Student: The target is a polymerase nucleotidyl transferase domain-containing protein from Verrucomicrobiota: MKARRLIREDTLRDPRYPAHKIADQLLPYLRVLVEQFQPHRVILFGSYAYGQPNRDSDVDLLIIKELRQSPLKEAIAIRQAWWPVRKVSASLPFDLLVIDEAGHRERLEHAAGFYDRAVSEGLTLA

The starting nanobody, numbered sequentially like the target, is: QVQLQESGGGLVQAGGSLRLSCAASGRLPSNYKRGWYRQAPGKERELVATIDNEGYEYYADSVRGRFTIARDNAKNTVYLQMNSLNPEDTAVYYCNARIRFPRDLRKIDYWGQGTQVTVSS

Folding the sequences together gives this model.
């Protein structure tokens, strides 16, 4: 119940954004992510946020959280936690980036405009 | 410049199996996500399977349980094992290598030329 109140479902379902087309499939994954990993932010970016997705488009997630292990191991742990979700929702072609607040700030200071766009035009879903 | 070369396509009877291979020529670091896509005549290209640098596998619903993606980083090669083939699997199969740079999120894609798979009834 609390995980559902932390997810910005109204944003995800807003028909202005292409992401609404996959909201039902994406929500179960987001619930597990929020409940088990307590991210500071989850940003959907790329074609499902501000582009024209098709059947071969990735679901691009920027996950800002406290790192308790390497970013690689964090991504692995999230994907492992998602294994049971595939029994109750469609599989999605996720592309994950996991960073901490320091990594986020550093990228805002030095990153090209593509990172700035992902943060400013992306959908903060949690 | 990276070039991707598919092999293993051909004609197979329904219920049969094929194994596709995609070798990269040139330098392709192991951190690229590798994938297989397909395009049947008159249809849009669709994603079939991916495997990322962490080993996460994604499969389209239409192939899950029948197809298996695998990579061999030492040979810079990715495979698609296709079992229980049916005529709806008939398509040109393309391999892909892509990376999203984590610092600025820029994306680079490389595509193969494609290999024909034909499944006869």
């Amino acid at each position: 119940m609390k995980a559902r109140r932390l997810i910005r479902e109204d944003t995800l379902r807003d028909p202005r954004y292409p992401a609404h087309k996959i909201a039902d499939q994406l929500l179960p994954y987001l619930r597990v992510l929020v409940e088990q990993f307590q991210p500071h932010r989850v940003i959907l970016f790329g074609s499902y946020a501000y582009g024209q997705p098709n059947r071969d488009s990735d679901v691009d997630l920027l996950i800002i959280k406290e790192l308790r292990q390497s970013p690689l191991k964090e991504a692995i742990a999230i994907r492992q936690a998602w294994w049971p979700v595939r029994k109750v929702s469609a599989s999605l072609p996720f592309d994950l980036l996991v960073i901490d607040e320091a990594g986020h700030r550093e990228r805002l200071e030095h990153a090209a405009g593509f990172y700035d766009r992902a943060v400013s035009e992306g959908l903060t879903l949690a | 410049q990276v070039q991707l070369q598919e092999s293993g396509g051909g004609l197979v009877q329904a219920g049969g199996s094929l194994r596709l291979s995609c070798a990269a020529s040139g330098r392709l670091p192991s951190n690229y996500k590798r994938g297989w896509y397909r395009q049947a005549p008159g249809k849009e290209r669709e994603l079939v399977a991916t495997i990322d640098n962490e080993g996460y596998e994604y499969y389209a619903d239409s192939v899950r349980g029948r197809f298996t993606i695998a990579r061999d980083n030492a040979k810079n090669t990715v495979y698609l094992q296709m079992n229980s083939l049916n005529p709806e699997d008939t398509a040109v199969y393309y391999c892909n290598a892509r990376i999203r740079f984590p610092r600025d999120l820029r994306k680079i894609d490389y595509w193969g030329q494609g290999t024909q798979v034909t499944v006869s009834s």

Tutor: All structures here are computed, and each edit's effect is inferred from a score for the predicted interface rather than measured.

Student: What does the first step, N53→Y/Y56→W in the binder's CDR2, do?

Tutor: It is predicted to be beneficial and becomes the working design. N53 has no steady partner, whereas tyrosine rests against target L72 and I76. Tryptophan keeps Y56's contacts with target R79 and R86, adds Y29, W82, W83 and F94, and hydrogen-bonds to S91 and the L92 backbone. Both rings plausibly bury more nonpolar surface, though their contributions are not separated here.

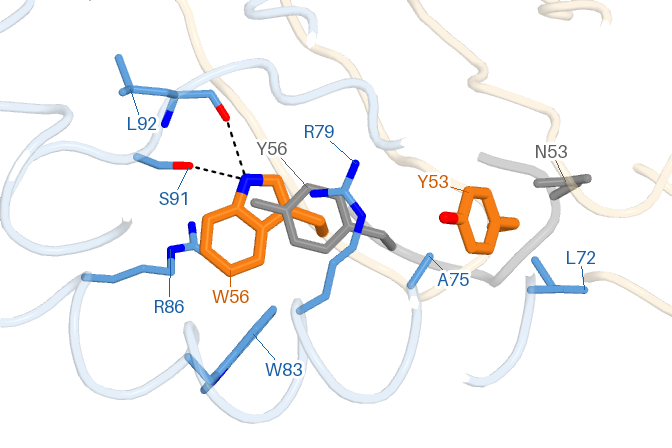
N53→Y/Y56→W, with old side chains gray, new ones orange and target residues, including L72, R79 and W83, blue. Only one of the repeated predictions is pictured each time, with dashes for its possible hydrogen bonds; the discussion ignores those that don't recur across predictions.

Student: What about D52→E/R106→Y?

Tutor: The pair is inferior by the score and is dropped. Position 52 keeps its salt bridge to target R79, and 106 still touches target F114. Binder W56 loses both hydrogen bonds, so the cost may be indirect.

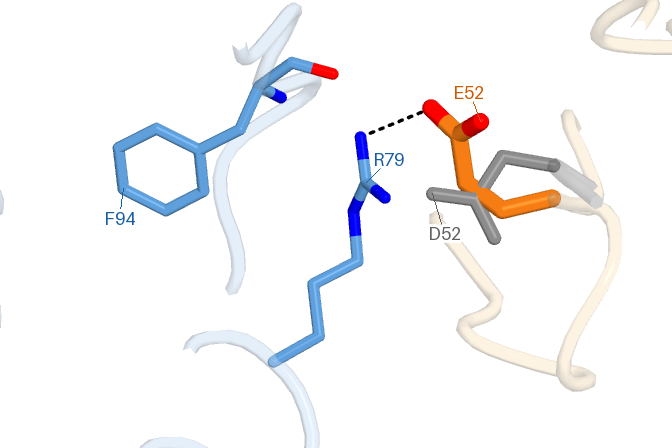
D52→E beside target R79 and F94.

Student: And K33→G/Y58→H?

Tutor: That is computed to be unfavorable and is not kept. Histidine retains tyrosine's partners, but glycine gives up a salt bridge to target D58 and hydrogen bonds to the P93 and F94 backbone. Losing lysine seems the likelier cause.

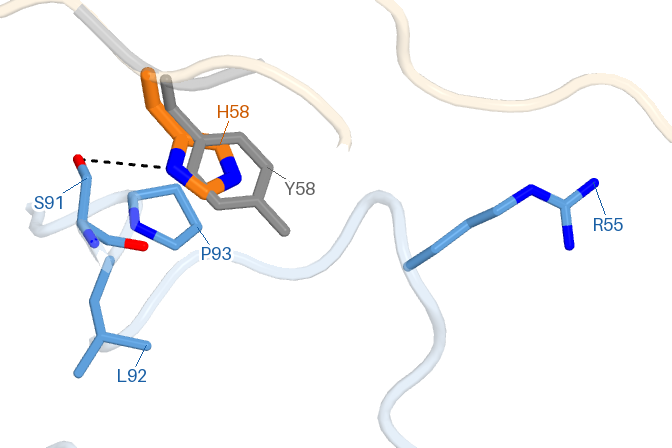
Y58→H beside target S91, L92 and P93.

Student: How does Y58→S fare alone?

Tutor: It is predicted to be deleterious, so Y58 stays. The ring lies along target S91, L92 and P93, while serine only grazes P93, apparently too small to cover this loop.

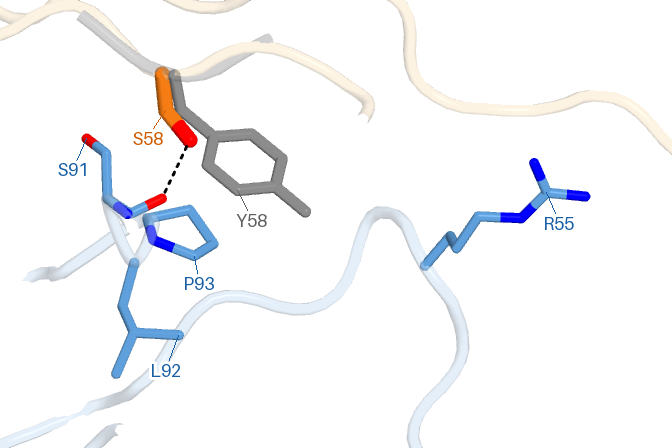
Y58→S beside target S91, L92 and P93.

Student: What happens with E54→A?

Tutor: It is far superior by the score and joins the working design. Both residues touch target I76 and R79, and binder Y53 now also reaches target A75. So small a contact change hardly explains the gain. Alanine may avoid the cost of partly burying a charge against the helix.

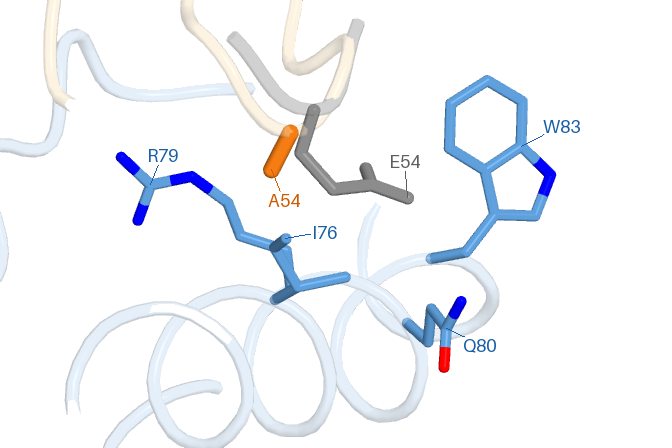
E54→A beside target I76 and R79.

Student: And P102→L, in CDR3?

Tutor: It is predicted to be neutral, and proline stays. Leucine keeps the backbone hydrogen bond to target R107 and adds contacts with P71, L97 and I99. Extra contacts alone need not improve a design.

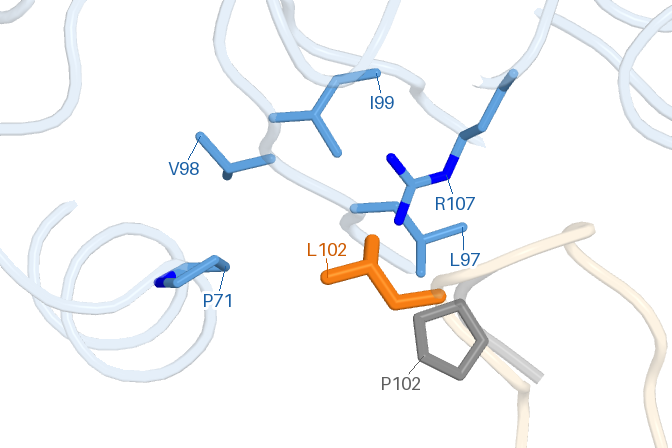
P102→L beside target P71, L97, I99 and R107.

Student: What does S30→Q/W56→L do?

Tutor: It is computed to be strongly unfavorable and is discarded. Glutamine meets target L72 more fully than serine does, but leucine loses target Y29, W82 and F94 and both of tryptophan's hydrogen bonds. That loss probably dominates.

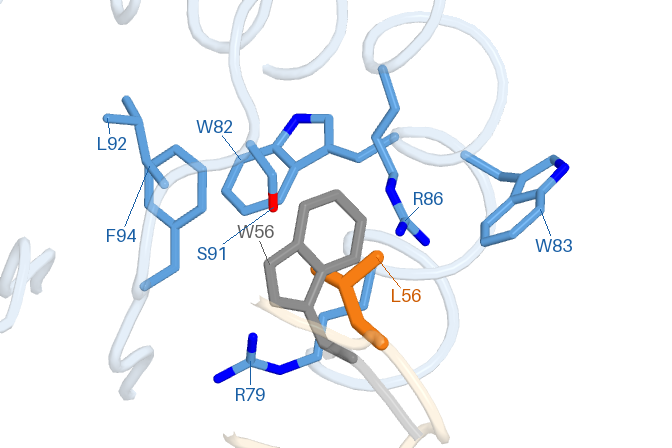
W56→L among target R79, W82, W83, R86 and F94.

Student: And W56→E by itself?

Tutor: It is far inferior by the score, so W56 remains. Glutamate forms a salt bridge with target R86 and still touches R79, but loses the aromatic neighbors and the hydrogen bonds. A complementary charge seems a poor substitute for filling this pocket.

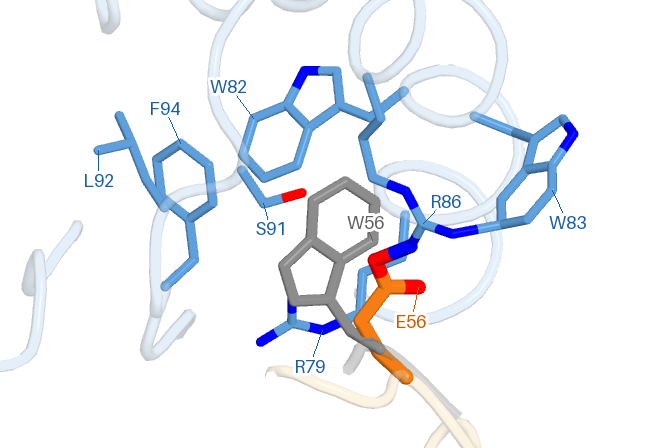
W56→E among target R79, W83, R86 and F94.

Student: What about N31→W/R98→K?

Tutor: This step is computed to be favorable, and both edits enter the working design. Where asparagine just brushes target L72, tryptophan covers P71, L72, A75 and L97. Lysine gives up arginine's salt bridge to target D58. Covering the hydrophobic patch is the likelier benefit, though neither edit is tried alone.

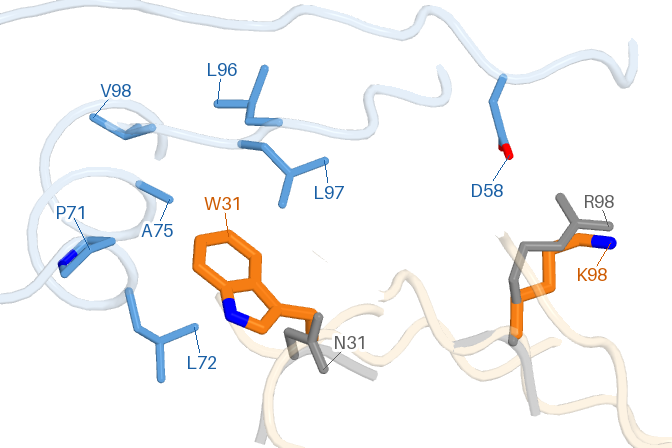
N31→W/R98→K with target D58, P71, L72, A75 and L97.

Student: How does Y53→R/L105→F compare?

Tutor: It is predicted to be strongly deleterious and is dropped. Arginine keeps target L72 but loses A75, I76 and a hydrogen bond to the L96 backbone, while binder W31 loses part of its patch. Phenylalanine trades target F45 for I99 and R107. A charge on nonpolar surface could be responsible, as could the added bulk at 105.

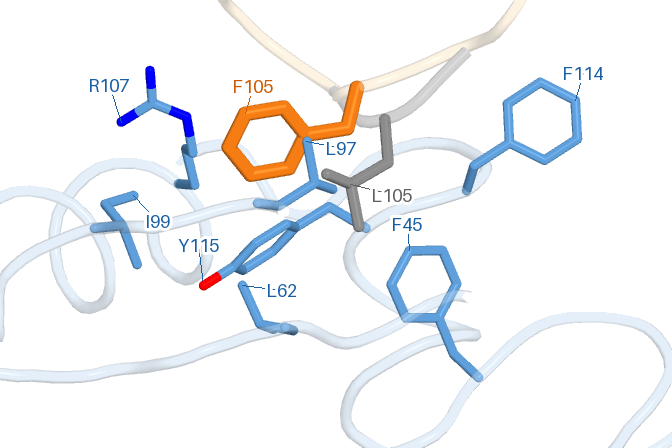
L105→F among target F45, L97, I99, R107 and Y115.

Student: And G55→N?

Tutor: It is about level by the score, and glycine stays. Glycine only skims target W83, and asparagine finds no steady partner. Binder W56 loses its hydrogen bond to target S91 without evident cost.

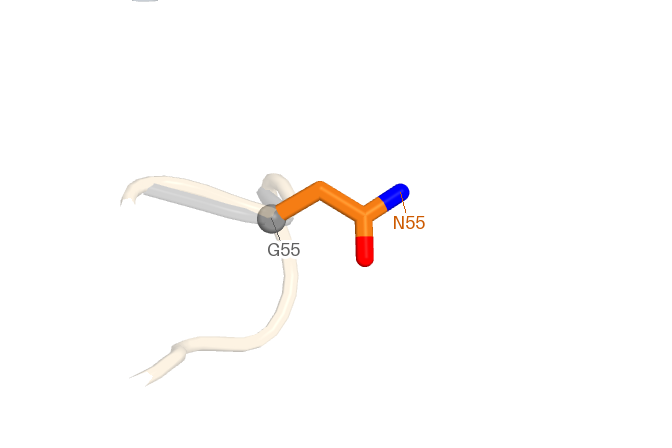
G55→N, with no target residue close enough to draw.

Student: What comes of P102→G/L105→W?

Tutor: The result is inferior by the score and is set aside. Glycine loses the backbone hydrogen bond to target R107, and tryptophan exchanges target F45 and Y115 for R107 and F114. Binder D104 also loses its backbone bond to target Y115. Flexibility, bulk or both may unseat the loop.

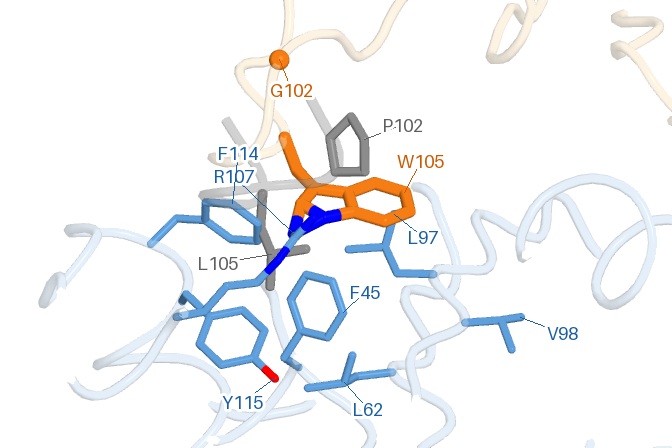
P102→G/L105→W with target F45, L97, R107, F114 and Y115.

Student: What if the starting residue returns, with W56→Y?

Tutor: The reversal is predicted to be deleterious, so tryptophan is retained. Tyrosine holds target R79, F94 and S91 but misses Y29, W82, W83, R86 and the L92 backbone. This isolates an advantage for tryptophan, probably its broader ring.

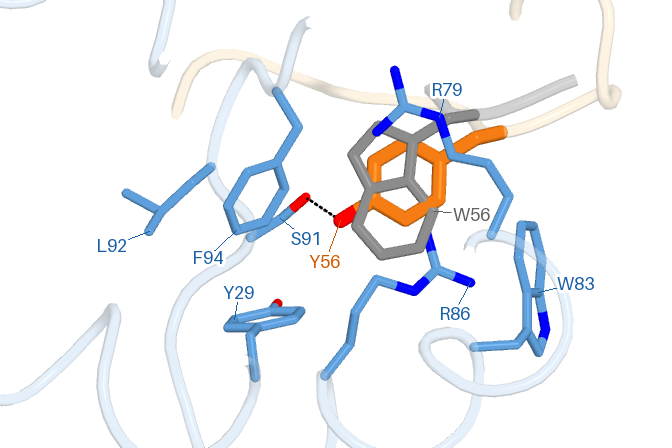
W56→Y among target Y29, R79, W83, S91 and F94.

Student: And D104→A/L105→V?

Tutor: That is computed to be unfavorable and is not carried forward. Position 104 loses its backbone hydrogen bond to target Y115, and valine gains target F114 but loses F45. Alanine has the same backbone groups as aspartate, so the missing bond suggests a shifted loop, which either edit could cause.

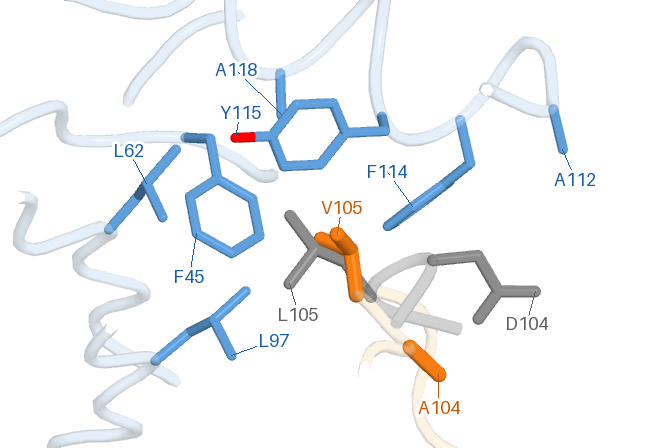
D104→A/L105→V with target F45, L97, F114 and Y115.

Student: How about A54→Y/R103→E?

Tutor: The pair is far inferior by the score and is dropped. Tyrosine adds target L72 and A75, but binder S30 and W31 lose contacts on that helix, suggesting crowding. Glutamate also loses R103's backbone hydrogen bond to target R107, so either edit may contribute.

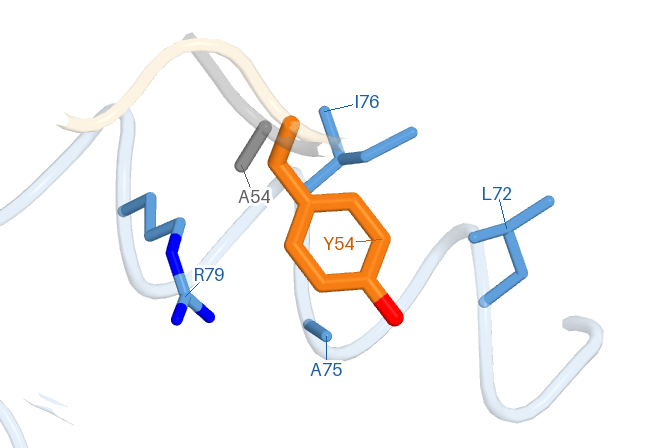
A54→Y beside target L72, A75, I76 and R79.

Student: What does K33→Y do?

Tutor: It is computed to be strongly unfavorable, so lysine stays. Tyrosine touches and hydrogen-bonds to target D95, but forfeits the D58 salt bridge and the bonds to the P93 and F94 backbone. An acid flanked by backbone carbonyls appears to suit lysine's positive tip much better.

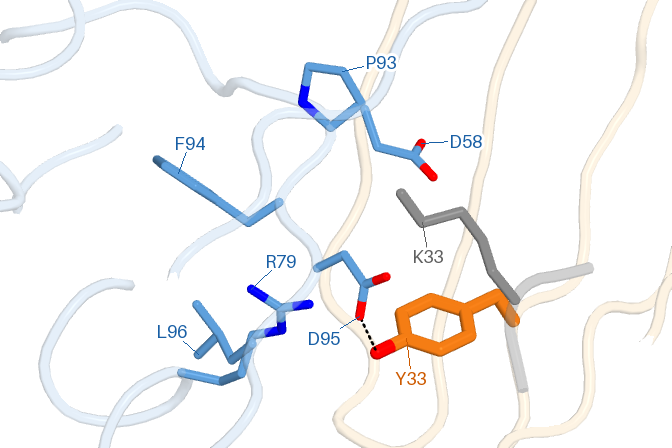
K33→Y among target D58, P93, F94 and D95.

Student: And W56→Y/Y58→E?

Tutor: Together they are predicted to be strongly deleterious, and neither is kept. Tyrosine at 56 touches only target R79 and R86, while glutamate leaves target S91 and L92 and scarcely reaches P93. The drop exceeds that for W56→Y alone, suggesting again that the ring at 58 matters.

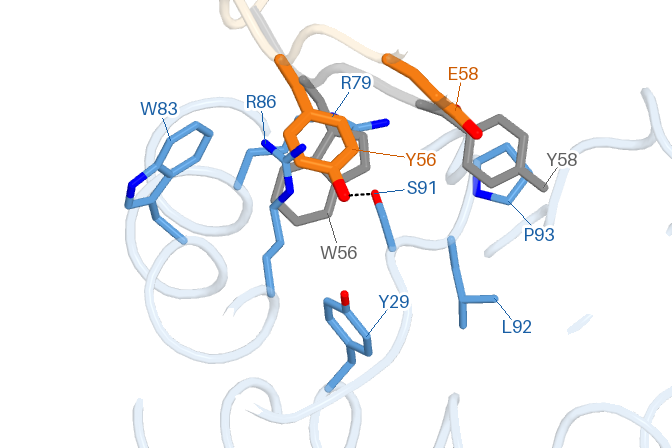
W56→Y/Y58→E with target R79, R86, S91, L92 and P93.

Student: Which design is best overall?

Tutor: The working design carrying N31→W/N53→Y/E54→A/Y56→W/R98→K is far superior to the start by the score, and its interface is confidently predicted. Its sequence is: QVQLQESGGGLVQAGGSLRLSCAASGRLPSWYKRGWYRQAPGKERELVATIDYAGWEYYADSVRGRFTIARDNAKNTVYLQMNSLNPEDTAVYYCNAKIRFPRDLRKIDYWGQGTQVTVSS

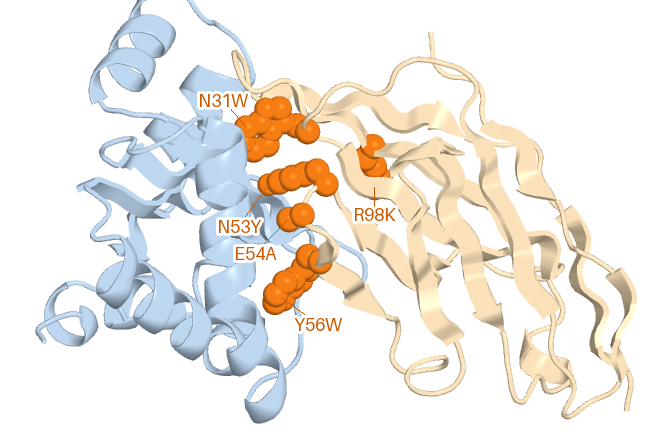
The final complex, with the target pale blue, the binder pale orange and side chains that differ from the start as orange spheres.

Student: What does this target want from a binder?

Tutor: The predictions favor aromatic rings on its nonpolar patches: binder W56 in the pocket by target W82, W83 and F94, and binder Y58 along the target's S91 to P93 loop. Binder W31 and Y53 around target L72 probably help too, though each arrives with another edit. Beside them, position 54 does best with small, uncharged alanine.

They also favor binder K33 facing target D58. In CDR3, the best design keeps a medium-sized leucine at 105 against target F45, L97 and Y115, plus backbone bonds to target R107 and Y115. Binder R100 pairs with target D60 and D95, but is never varied.

The predictions argue against smaller residues at 56, serine or glutamate at 58, and replacing K33. Less certainly, since the edits come in pairs, they disfavor arginine at 53, bulk at 54 and resizing L105.